Substitutions in an antibody Fv against a DUF2267 protein

The target is a DUF2267 domain-containing protein from Actinomycetes: MQYDEFITSVGARGVPREEADTLTHATLRVLAERLTGGEAHDLRAQLPGELQADLIPPTPEAEPFGPAEFAQRVARQAKTEEADARQGMVAVLATTQDAVEPGEFDDVLAQLGREYAELIGSAR

The starting Fv, numbered sequentially along each chain, is: VH: QVQLVQSGAEVKKPGASVKVSCKAFGYTFTDHYIHWVRQAPGQGLEWVGWIDFDNGETNYAQKFQGRVTMTRDTSISTAYMELSRLRSDDTAVYYCARSIKNPGDDLPLNYWGQGTMVTVSS VL: DIQMTQSPSSVSASVGDRVTIACRASQSTDNELNWYQQRPGKAPQLLIYADSILKSGVPSRFSGSGSGTDFTLTINSLQPEDFATYYCQQSYGGRLTFGGGTKLEIK

Computed backbone of the complex, before any changes:
């Protein structure tokens, strides 16, 4: 999936086009904090080149926070309201699932857990 | 594209040891466990243990503590399980399987080897 | 360690039937349940993880549900390839436990 296609898909999930770029980068940077380094490495290799730097973990160790904290971190990075960040988070994670090999995102979801999967799988 | 390929069938006498290998192919990352699971003929699945492929740390089921040793060679992407003091009820298919390492302690086995039959007979 | 009790141990059913398989954990934790399918002569394959997430490529006629200690696998409209043995599994304290298995046979 190319970068423009990725951003268009995020927008199609209810994210305003003018926010889609910012929420995409912010969400992937927070995801890099949440995943182990091996999962982040595998995932970023399948994303558009413009997004790969976002999935470089800032520390060696993953932080196992839940979806509420995830959304708060996205809001801080994107400088948006938490509700908009939560919508952007769901849209970006769902678009990431579509962009990568299905088995790769199974590994990501296994690490994230059921709460995240309910948010992404329903795409509501 | 991840594939786990195991060594061939073994026939052993009681009291001997067996060492089974599991080689990973395709894109295999650090931050995973290799598990060993066995299945006696006509029986269910029994977890033997796992090895952390990065640092060599192991975790064995209590039943196998003292008889099993798991090792790995990262240079050839291969894990090993050695079971000692074999007896007839160790006759089983031995599978290797992969999970992520998960801070949340949930370890689904998402890739499996083809299995290695180990027969222990006098 | 957690013990997993799986029922029934076997079930006979026809193509097109709906089948429900139960799995009970010996204690309630925050841990998630996984389901595996094993066709005769083959290695097990992950079918469902995190209680209810279908592994990629698994048909939508499969579903998982439950929480706490009680979990179910449901197969709607059985197909010929669904006749296999099914196992549940949980992890706790870094250790894995499988249920005893449910053999699904053609009637």
């Amino acid at each position: 999936m190319q970068y423009d296609e990725f951003i268009t898909s995020v927008g199609a999930r209810g994210v305003p086009r003018e926010e889609a770029d910012t929420l995409t980068h912010a969400t992937l940077r927070v995801l890099a904090e949440r995943l182990t380094g091996g999962e982040a490495h595998d995932l970023r290799a399948q994303l558009p080149g413009e997004l790969q730097a976002d999935l470089i973990p800032p520390t060696p160790e993953a932080e196992p926070f839940g979806p509420a904290e995830f959304a708060q971190r996205v809001a801080r990075q994107a400088k948006t309201e938490e509700a908009d960040a939560r919508q952007g988070m769901v849209a970006v994670l769902a678009t990431t699932q579509d962009a990568v090999e299905p088995g790769e995102f199974d590994d990501v979801l296994a690490q994230l857990g059921r709460e995240y999967a309910e948010l992404i799988g329903s795409a509501r | 594209q991840v594939q786990l390929v195991q060594s061939g069938a073994e026939v052993k006498k009681p009291g001997a040891s067996v060492k089974v290998s599991c080689k990973a192919f395709g894109y295999t990352f650090t931050d995973h466990y290799i598990h060993w699971v066995r299945q006696a003929p006509g029986q269910g699945l029994e977890w033997v243990g796992w090895i952390d492929f990065d640092n060599g740390e192991t975790n064995y089921a209590q039943k196998f503590q003292g008889r099993v040793t798991m090792t790995r060679d990262t240079s050839i992407s291969t894990a090993y399980m050695e079971l000692s003091r074999l007896r007839s009820d160790d006759t089983a298919v031995y599978y290797c399987a992969r999970s992520i390492k998960n801070p949340g302690d949930d370890l689904p086995l998402n890739y499996w080897g083809q299995g290695t039959m180990v027969t222990v007979s006098s | 360690d957690i013990q997993m009790t799986q029922s029934p141990s076997s079930v006979s059913a026809s193509v097109g039937d709906r089948v429900t398989i139960a799995c009970r954990a010996s204690q309630s934790t925050d841990n998630e349940l996984n389901w595996y399918q094993q066709r005769p002569g083959k290695a097990p394959q992950l079918l469902i993880y995190a209680d209810s997430i279908l592994k990629s490529g698994v048909p939508s006629r499969f579903s998982g549900s439950g929480s706490g200690t009680d979990f179910t696998l449901t197969i709607n409209s059985l197909q010929p390839e669904d006749f296999a043995t099914y196992y549940c599994q949980q992890s706790y304290g870094g250790r894995l436990t499988f249920g005893g298995g449910t053999k699904l046979e053609i009637k």

Nothing here is measured in a lab: every structure and every effect comes from a computational prediction.

The first mutant combines heavy-chain p.Arg98Ile in CDR-H3 with light-chain p.Ser56Phe in CDR-L2. In the starting design, our initial reference, Arg98 forms a salt bridge with target Asp107, while Ser56 rests against target Pro102 and hydrogen bonds to target Asp106 through backbone and side chain. Predicted binding is far weaker, and the model finds no reliable pose. Putting hydrophobic groups beside these aspartates probably leaves their charges poorly satisfied, though either substitution could be responsible.

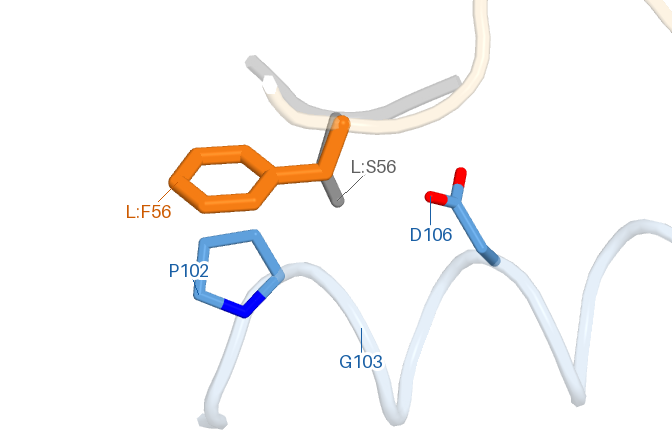
Light-chain p.Ser56Phe near target Pro102, Gly103 and Asp106, with the old side chain gray, the new one orange and target residues blue. The close-ups each come from a single predicted structure, whose polar contacts are dashed; a bond that most other predictions lack is treated as absent in the text.

Next, heavy-chain p.Pro103Val replaces a CDR-H3 proline lying against target Pro64, and light-chain p.Ser56Leu replaces the serine that bonds to target Asp106. This mutant is predicted to bind much worse, with no dependable placement. Losing the serine hydroxyl is a suspect shared with the previous mutant, but removing proline may also loosen the loop.

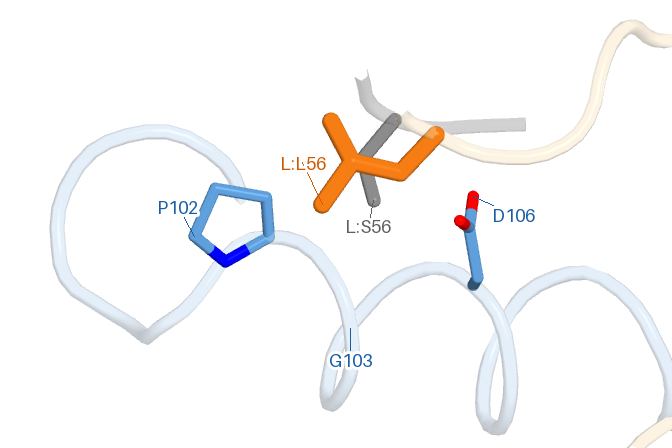
Light-chain p.Ser56Leu with target Pro102, Gly103 and Asp106.

Heavy-chain p.Pro108Leu and p.Asn110Val, both in CDR-H3, come with light-chain p.Ser52Pro in CDR-L2. Asn110 hydrogen bonds to target Asp107, whereas Pro108 and Ser52 only graze target Ala110 and Arg114, respectively. The combination is predicted to be very harmful, and its contacts are too uncertain to read. Valine cannot replace the amide's hydrogen bond, and removing or adding proline could reshape either loop.

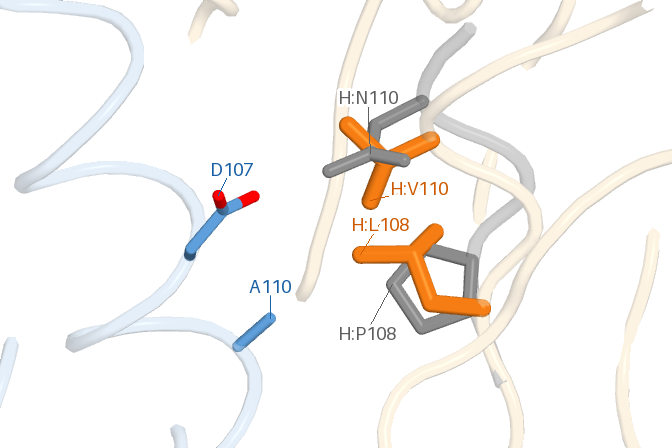
Heavy-chain p.Asn110Val and p.Pro108Leu with target Asp107 and Ala110.

Heavy-chain p.Asp31His changes a CDR-H1 aspartate that hydrogen bonds to the backbone of target Gly38. Predicted affinity is higher, and this becomes the reference. Histidine packs against that glycine instead, heavy-chain Tyr27 gains a hydrogen bond to target Asp42, and light-chain Ala50 loses its packing with target Arg114. A plausible benefit is the removal of a negative charge near target Glu39 and Asp42.

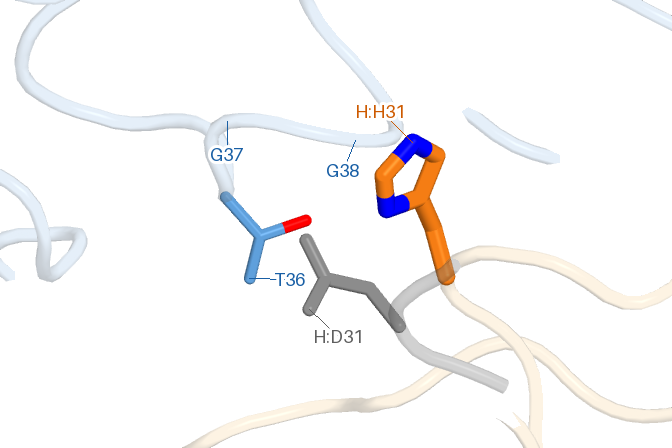
Heavy-chain p.Asp31His beside target Thr36, Gly37 and Gly38.

Light-chain p.Lys55Arg alters a CDR-L2 lysine that hardly reaches target Asp106. It is predicted to be harmless but brings no gain, so lysine stays. Arginine makes equally faint contact, as might be expected when the charge is kept at a lightly engaged position.

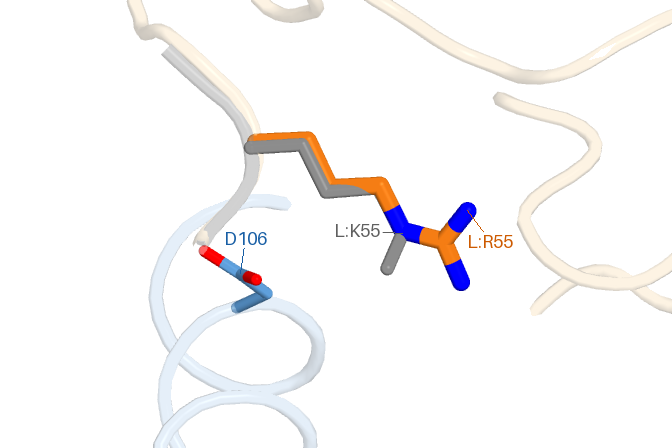
Light-chain p.Lys55Arg beside target Asp106.

Heavy-chain p.Ile100Leu changes the CDR-H3 residue nestled against target Asp107, Ala110 and Gln111. By the model, the mutant is far less likely to bind, and no convincing complex emerges. Since the two side chains are isomers, shape is the likely issue: leucine branches one carbon farther from the backbone, which may spoil the fit against the target helix.

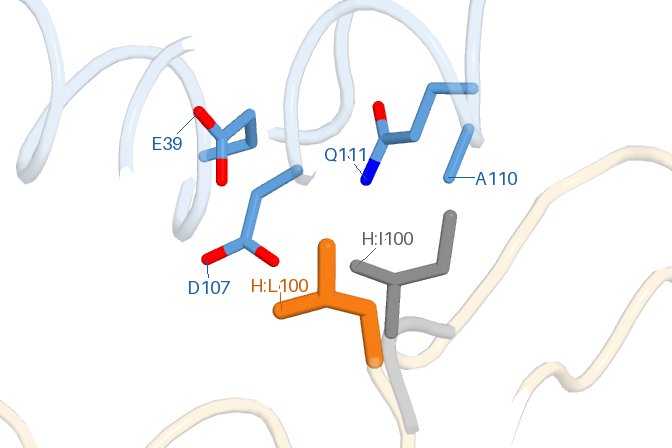
Heavy-chain p.Ile100Leu among target Glu39, Asp107, Ala110 and Gln111.

Light-chain p.Tyr49Arg replaces a framework tyrosine that hydrogen bonds to target Asp106 and lies across target Asp106, Leu109 and Ala110. Predicted affinity is much lower, and the pose is unresolved. Arginine could in principle pair with the aspartate, but it probably cannot cover the adjoining nonpolar patch as an aromatic ring does.

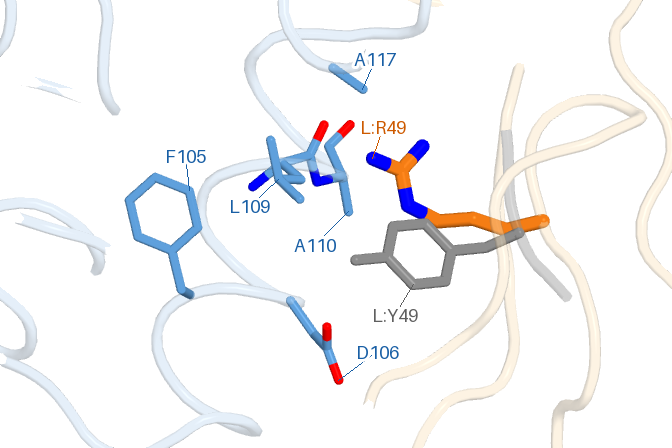
Light-chain p.Tyr49Arg with target residues including Asp106, Leu109 and Ala110.

Light-chain p.Ile53Trp sits in CDR-L2, where isoleucine contacts target Leu109 and Ala117. The substitution is predicted to be very harmful. There is no trustworthy pose to inspect, but the indole may simply be too bulky for the space.

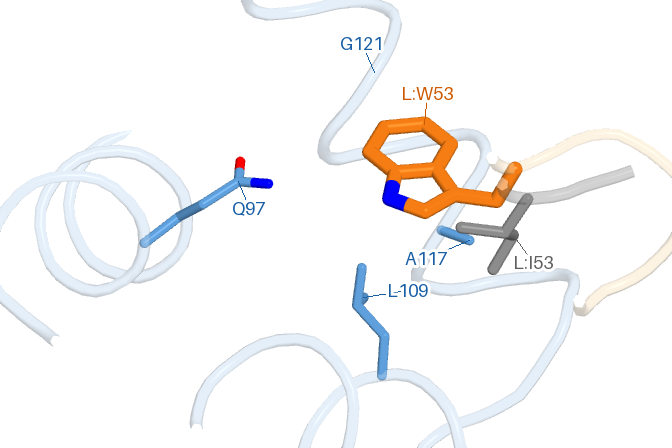
Light-chain p.Ile53Trp with target Gln97, Leu109, Ala117 and Gly121.

Heavy-chain p.Tyr27Arg in CDR-H1 is paired with heavy-chain p.Pro108Arg. In the current reference, Tyr27 touches and hydrogen bonds to target Asp42, and Pro108 leans on target Ala110. Predicted binding is far weaker, with no settled arrangement of the partners. Positive charge near an acidic surface apparently does not make up for losing the aromatic ring, the proline's rigidity, or both.

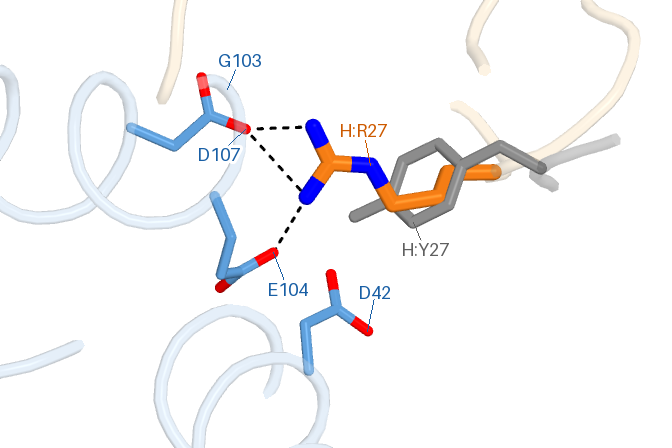
Heavy-chain p.Tyr27Arg with target Asp42, Gly103, Glu104 and Asp107.

Heavy-chain p.His31Asn comes with light-chain p.Asp51Gln in CDR-L2. His31 rests on target Gly38, and Asp51 both packs against and forms a salt bridge with target Arg114. Predicted affinity is about the same, so neither is kept. Asn31 still packs against target Gly38 and hydrogen bonds to its backbone and to target Glu39 and Asp42. Gln51 keeps the packing without the salt bridge, and heavy-chain Tyr27 loses its bond to target Asp42. Gains and losses may cancel, or each may matter little.

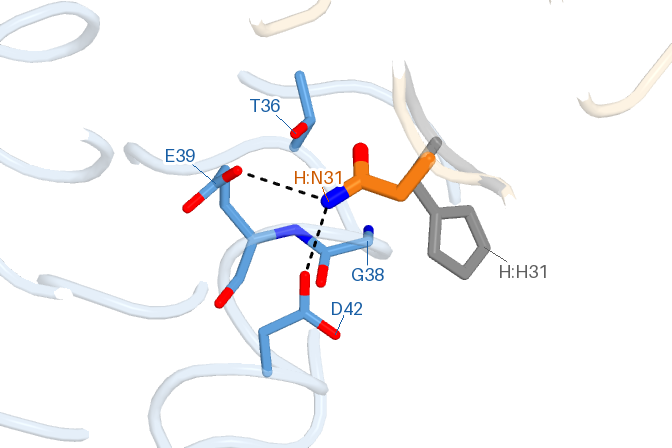
Heavy-chain p.His31Asn with target Thr36, Gly38, Glu39 and Asp42.

Light-chain p.Ile53Val revisits the isoleucine against target Leu109 and Ala117. This mutant is predicted to bind better and becomes the reference. Valine only brushes those residues, and the bond from heavy-chain Tyr27 to target Asp42 disappears, so the contacts do not explain the gain. Together with the tryptophan result, it suggests that room here is limited.

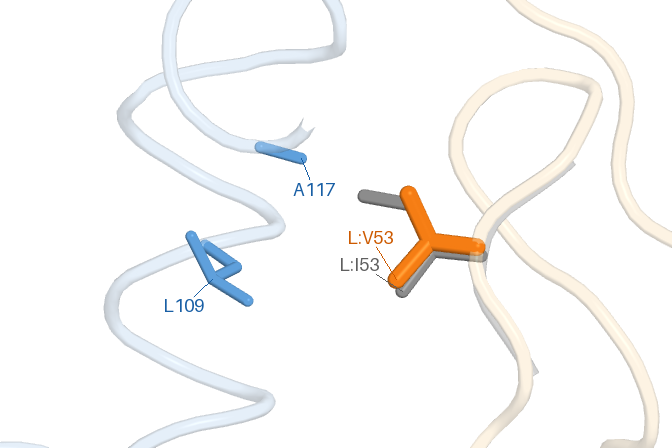
Light-chain p.Ile53Val beside target Leu109 and Ala117.

Heavy-chain p.Thr28Asn in CDR-H1, heavy-chain p.Gly104Asn in CDR-H3 and light-chain p.Asn31Gly in CDR-L1 all replace residues without a consistent target contact. The set is predicted to be helpful, and all three are carried forward. Asn104 now grazes target Gln111, while the other two still make no lasting contact. That explains little; a change in loop conformation is possible, and no single substitution can take the credit.

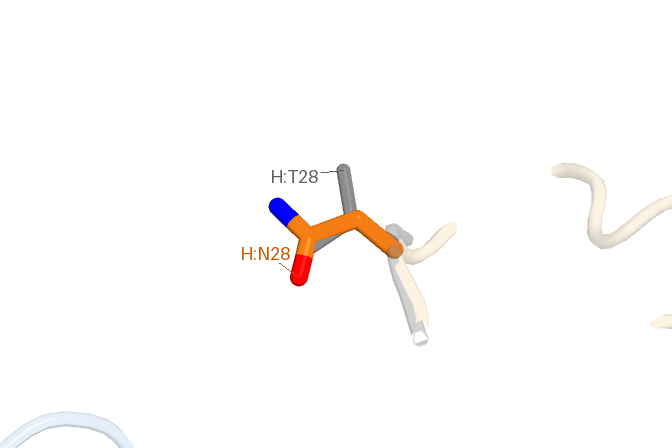
Heavy-chain p.Thr28Asn, with no target residue near enough to draw.

Light-chain p.Tyr49Asn and p.Ala50Gly change the tyrosine covering target Asp106, Leu109 and Ala110, and its CDR-L2 neighbor, which skims target Gly113 and Arg114. Predicted binding is much weaker. Asn49 reaches only target Ala110, and Gly50 just brushes target Arg114. Light-chain Lys55 gains a salt bridge to target Asp106, but target Arg114 loses hydrogen bonds with light-chain Glu32 and Gly66 and packing with light-chain Asp51. The missing ring is again a likely cause, though glycine's flexibility may contribute.

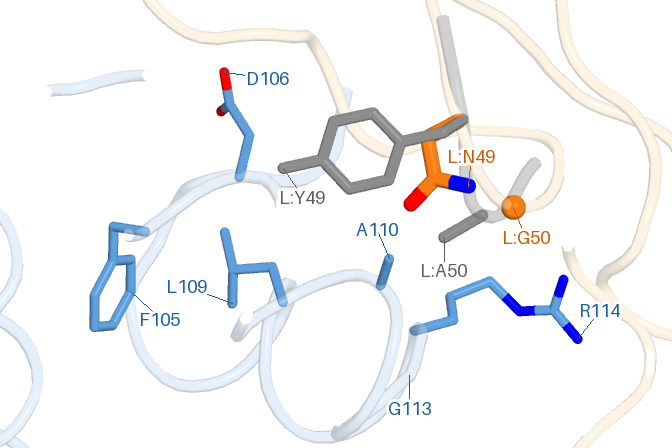
Light-chain p.Tyr49Asn and p.Ala50Gly with target residues including Asp106, Leu109, Ala110 and Arg114.

Heavy-chain p.Asn102Phe, p.Pro108Tyr and p.Tyr111Phe all fall in CDR-H3. Asn102 hydrogen bonds to the backbone of target Ala110 and contacts target Gln111, Pro108 sits against target Ala110, and Tyr111 lightly touches target Gly103. The mutant is predicted to bind far worse and cannot be placed with confidence. The new rings at heavy-chain 102 and 108 may crowd the helix, and phenylalanine cannot supply the amide's hydrogen bond.

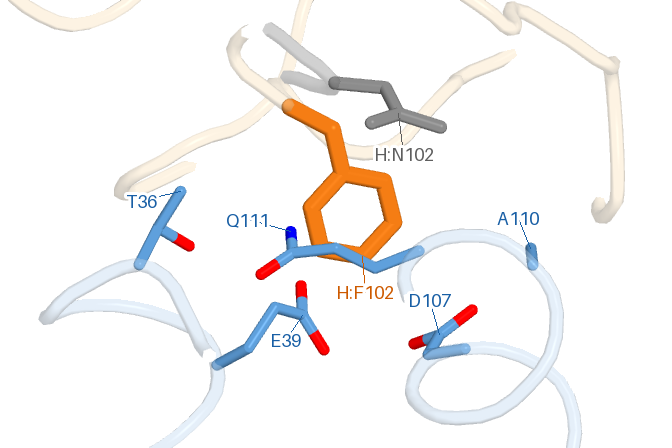
Heavy-chain p.Asn102Phe laid onto the reference pose, with target residues including Asp107, Ala110 and Gln111.

Heavy-chain p.Phe53Pro in CDR-H2 is combined with heavy-chain p.Ile100Val. Phe53 has no regular target contact, while Ile100 fits against target Asp107, Ala110 and Gln111. By the model, this mutant is more likely to bind, and both substitutions are kept. Val100 retains those contacts, and Pro53 stays unengaged. Heavy-chain His31 gains packing with target His41 and Asp42, while heavy-chain Pro103 loses it with target Thr36. A backbone hydrogen bond to target Arg114 appears at light-chain Asp30 and disappears at light-chain Gly66. Valine shares the beta branch of isoleucine that leucine lacks, which may explain its fit, but the gain could come from either substitution.

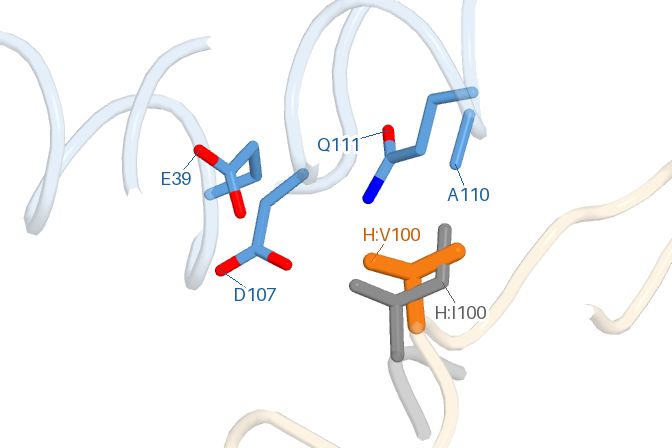
Heavy-chain p.Ile100Val among target Glu39, Asp107, Ala110 and Gln111.

The best design overall carries heavy-chain p.Thr28Asn, p.Asp31His, p.Phe53Pro, p.Ile100Val and p.Gly104Asn, plus light-chain p.Asn31Gly and p.Ile53Val. Its modelled interface is confident, and it is predicted to bind far better than the start: VH: QVQLVQSGAEVKKPGASVKVSCKAFGYNFTHHYIHWVRQAPGQGLEWVGWIDPDNGETNYAQKFQGRVTMTRDTSISTAYMELSRLRSDDTAVYYCARSVKNPNDDLPLNYWGQGTMVTVSS VL: DIQMTQSPSSVSASVGDRVTIACRASQSTDGELNWYQQRPGKAPQLLIYADSVLKSGVPSRFSGSGSGTDFTLTINSLQPEDFATYYCQQSYGGRLTFGGGTKLEIK

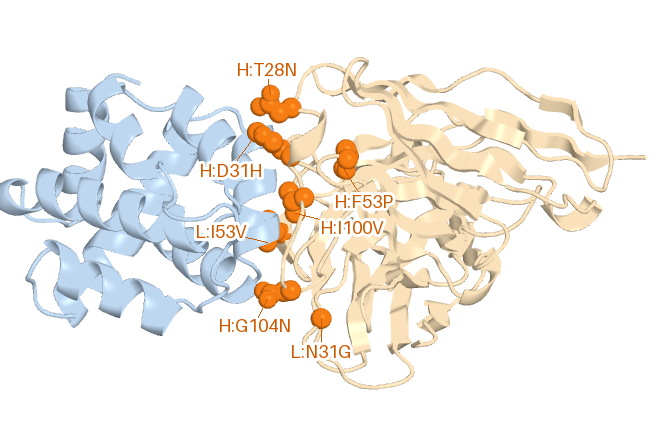
The final complex, with the target pale blue, the binder pale orange and side chains that differ from the start as orange spheres.

The predictions favor a close fit along the target helix bearing Asp106, Asp107 and Ala110. That means polar partners for its aspartates (heavy-chain Arg98 and Asn110, light-chain Ser56), tyrosine at light-chain 49, and a beta-branched hydrophobic residue at heavy-chain 100, supported by heavy-chain Asn102, Pro103 and Pro108. Of these, only positions 49 and 100 are tested alone. Nearby, light-chain 53 does best with a small valine.

On the flanks, the predictions favor neutral polar residues facing target Gly38 and Asp42; heavy-chain Asn28 and His31 both end up hydrogen bonding to that aspartate. Target Arg114 is held by light-chain residues 30 to 32 and Asp51, whose salt bridge may be dispensable. The predictions argue against bulk at light-chain 53, leucine at heavy-chain 100 and losing the ring of light-chain Tyr49. Less certainly, because the substitutions come in groups, they also argue against replacing the CDR-H3 prolines or making the helix's polar partners hydrophobic.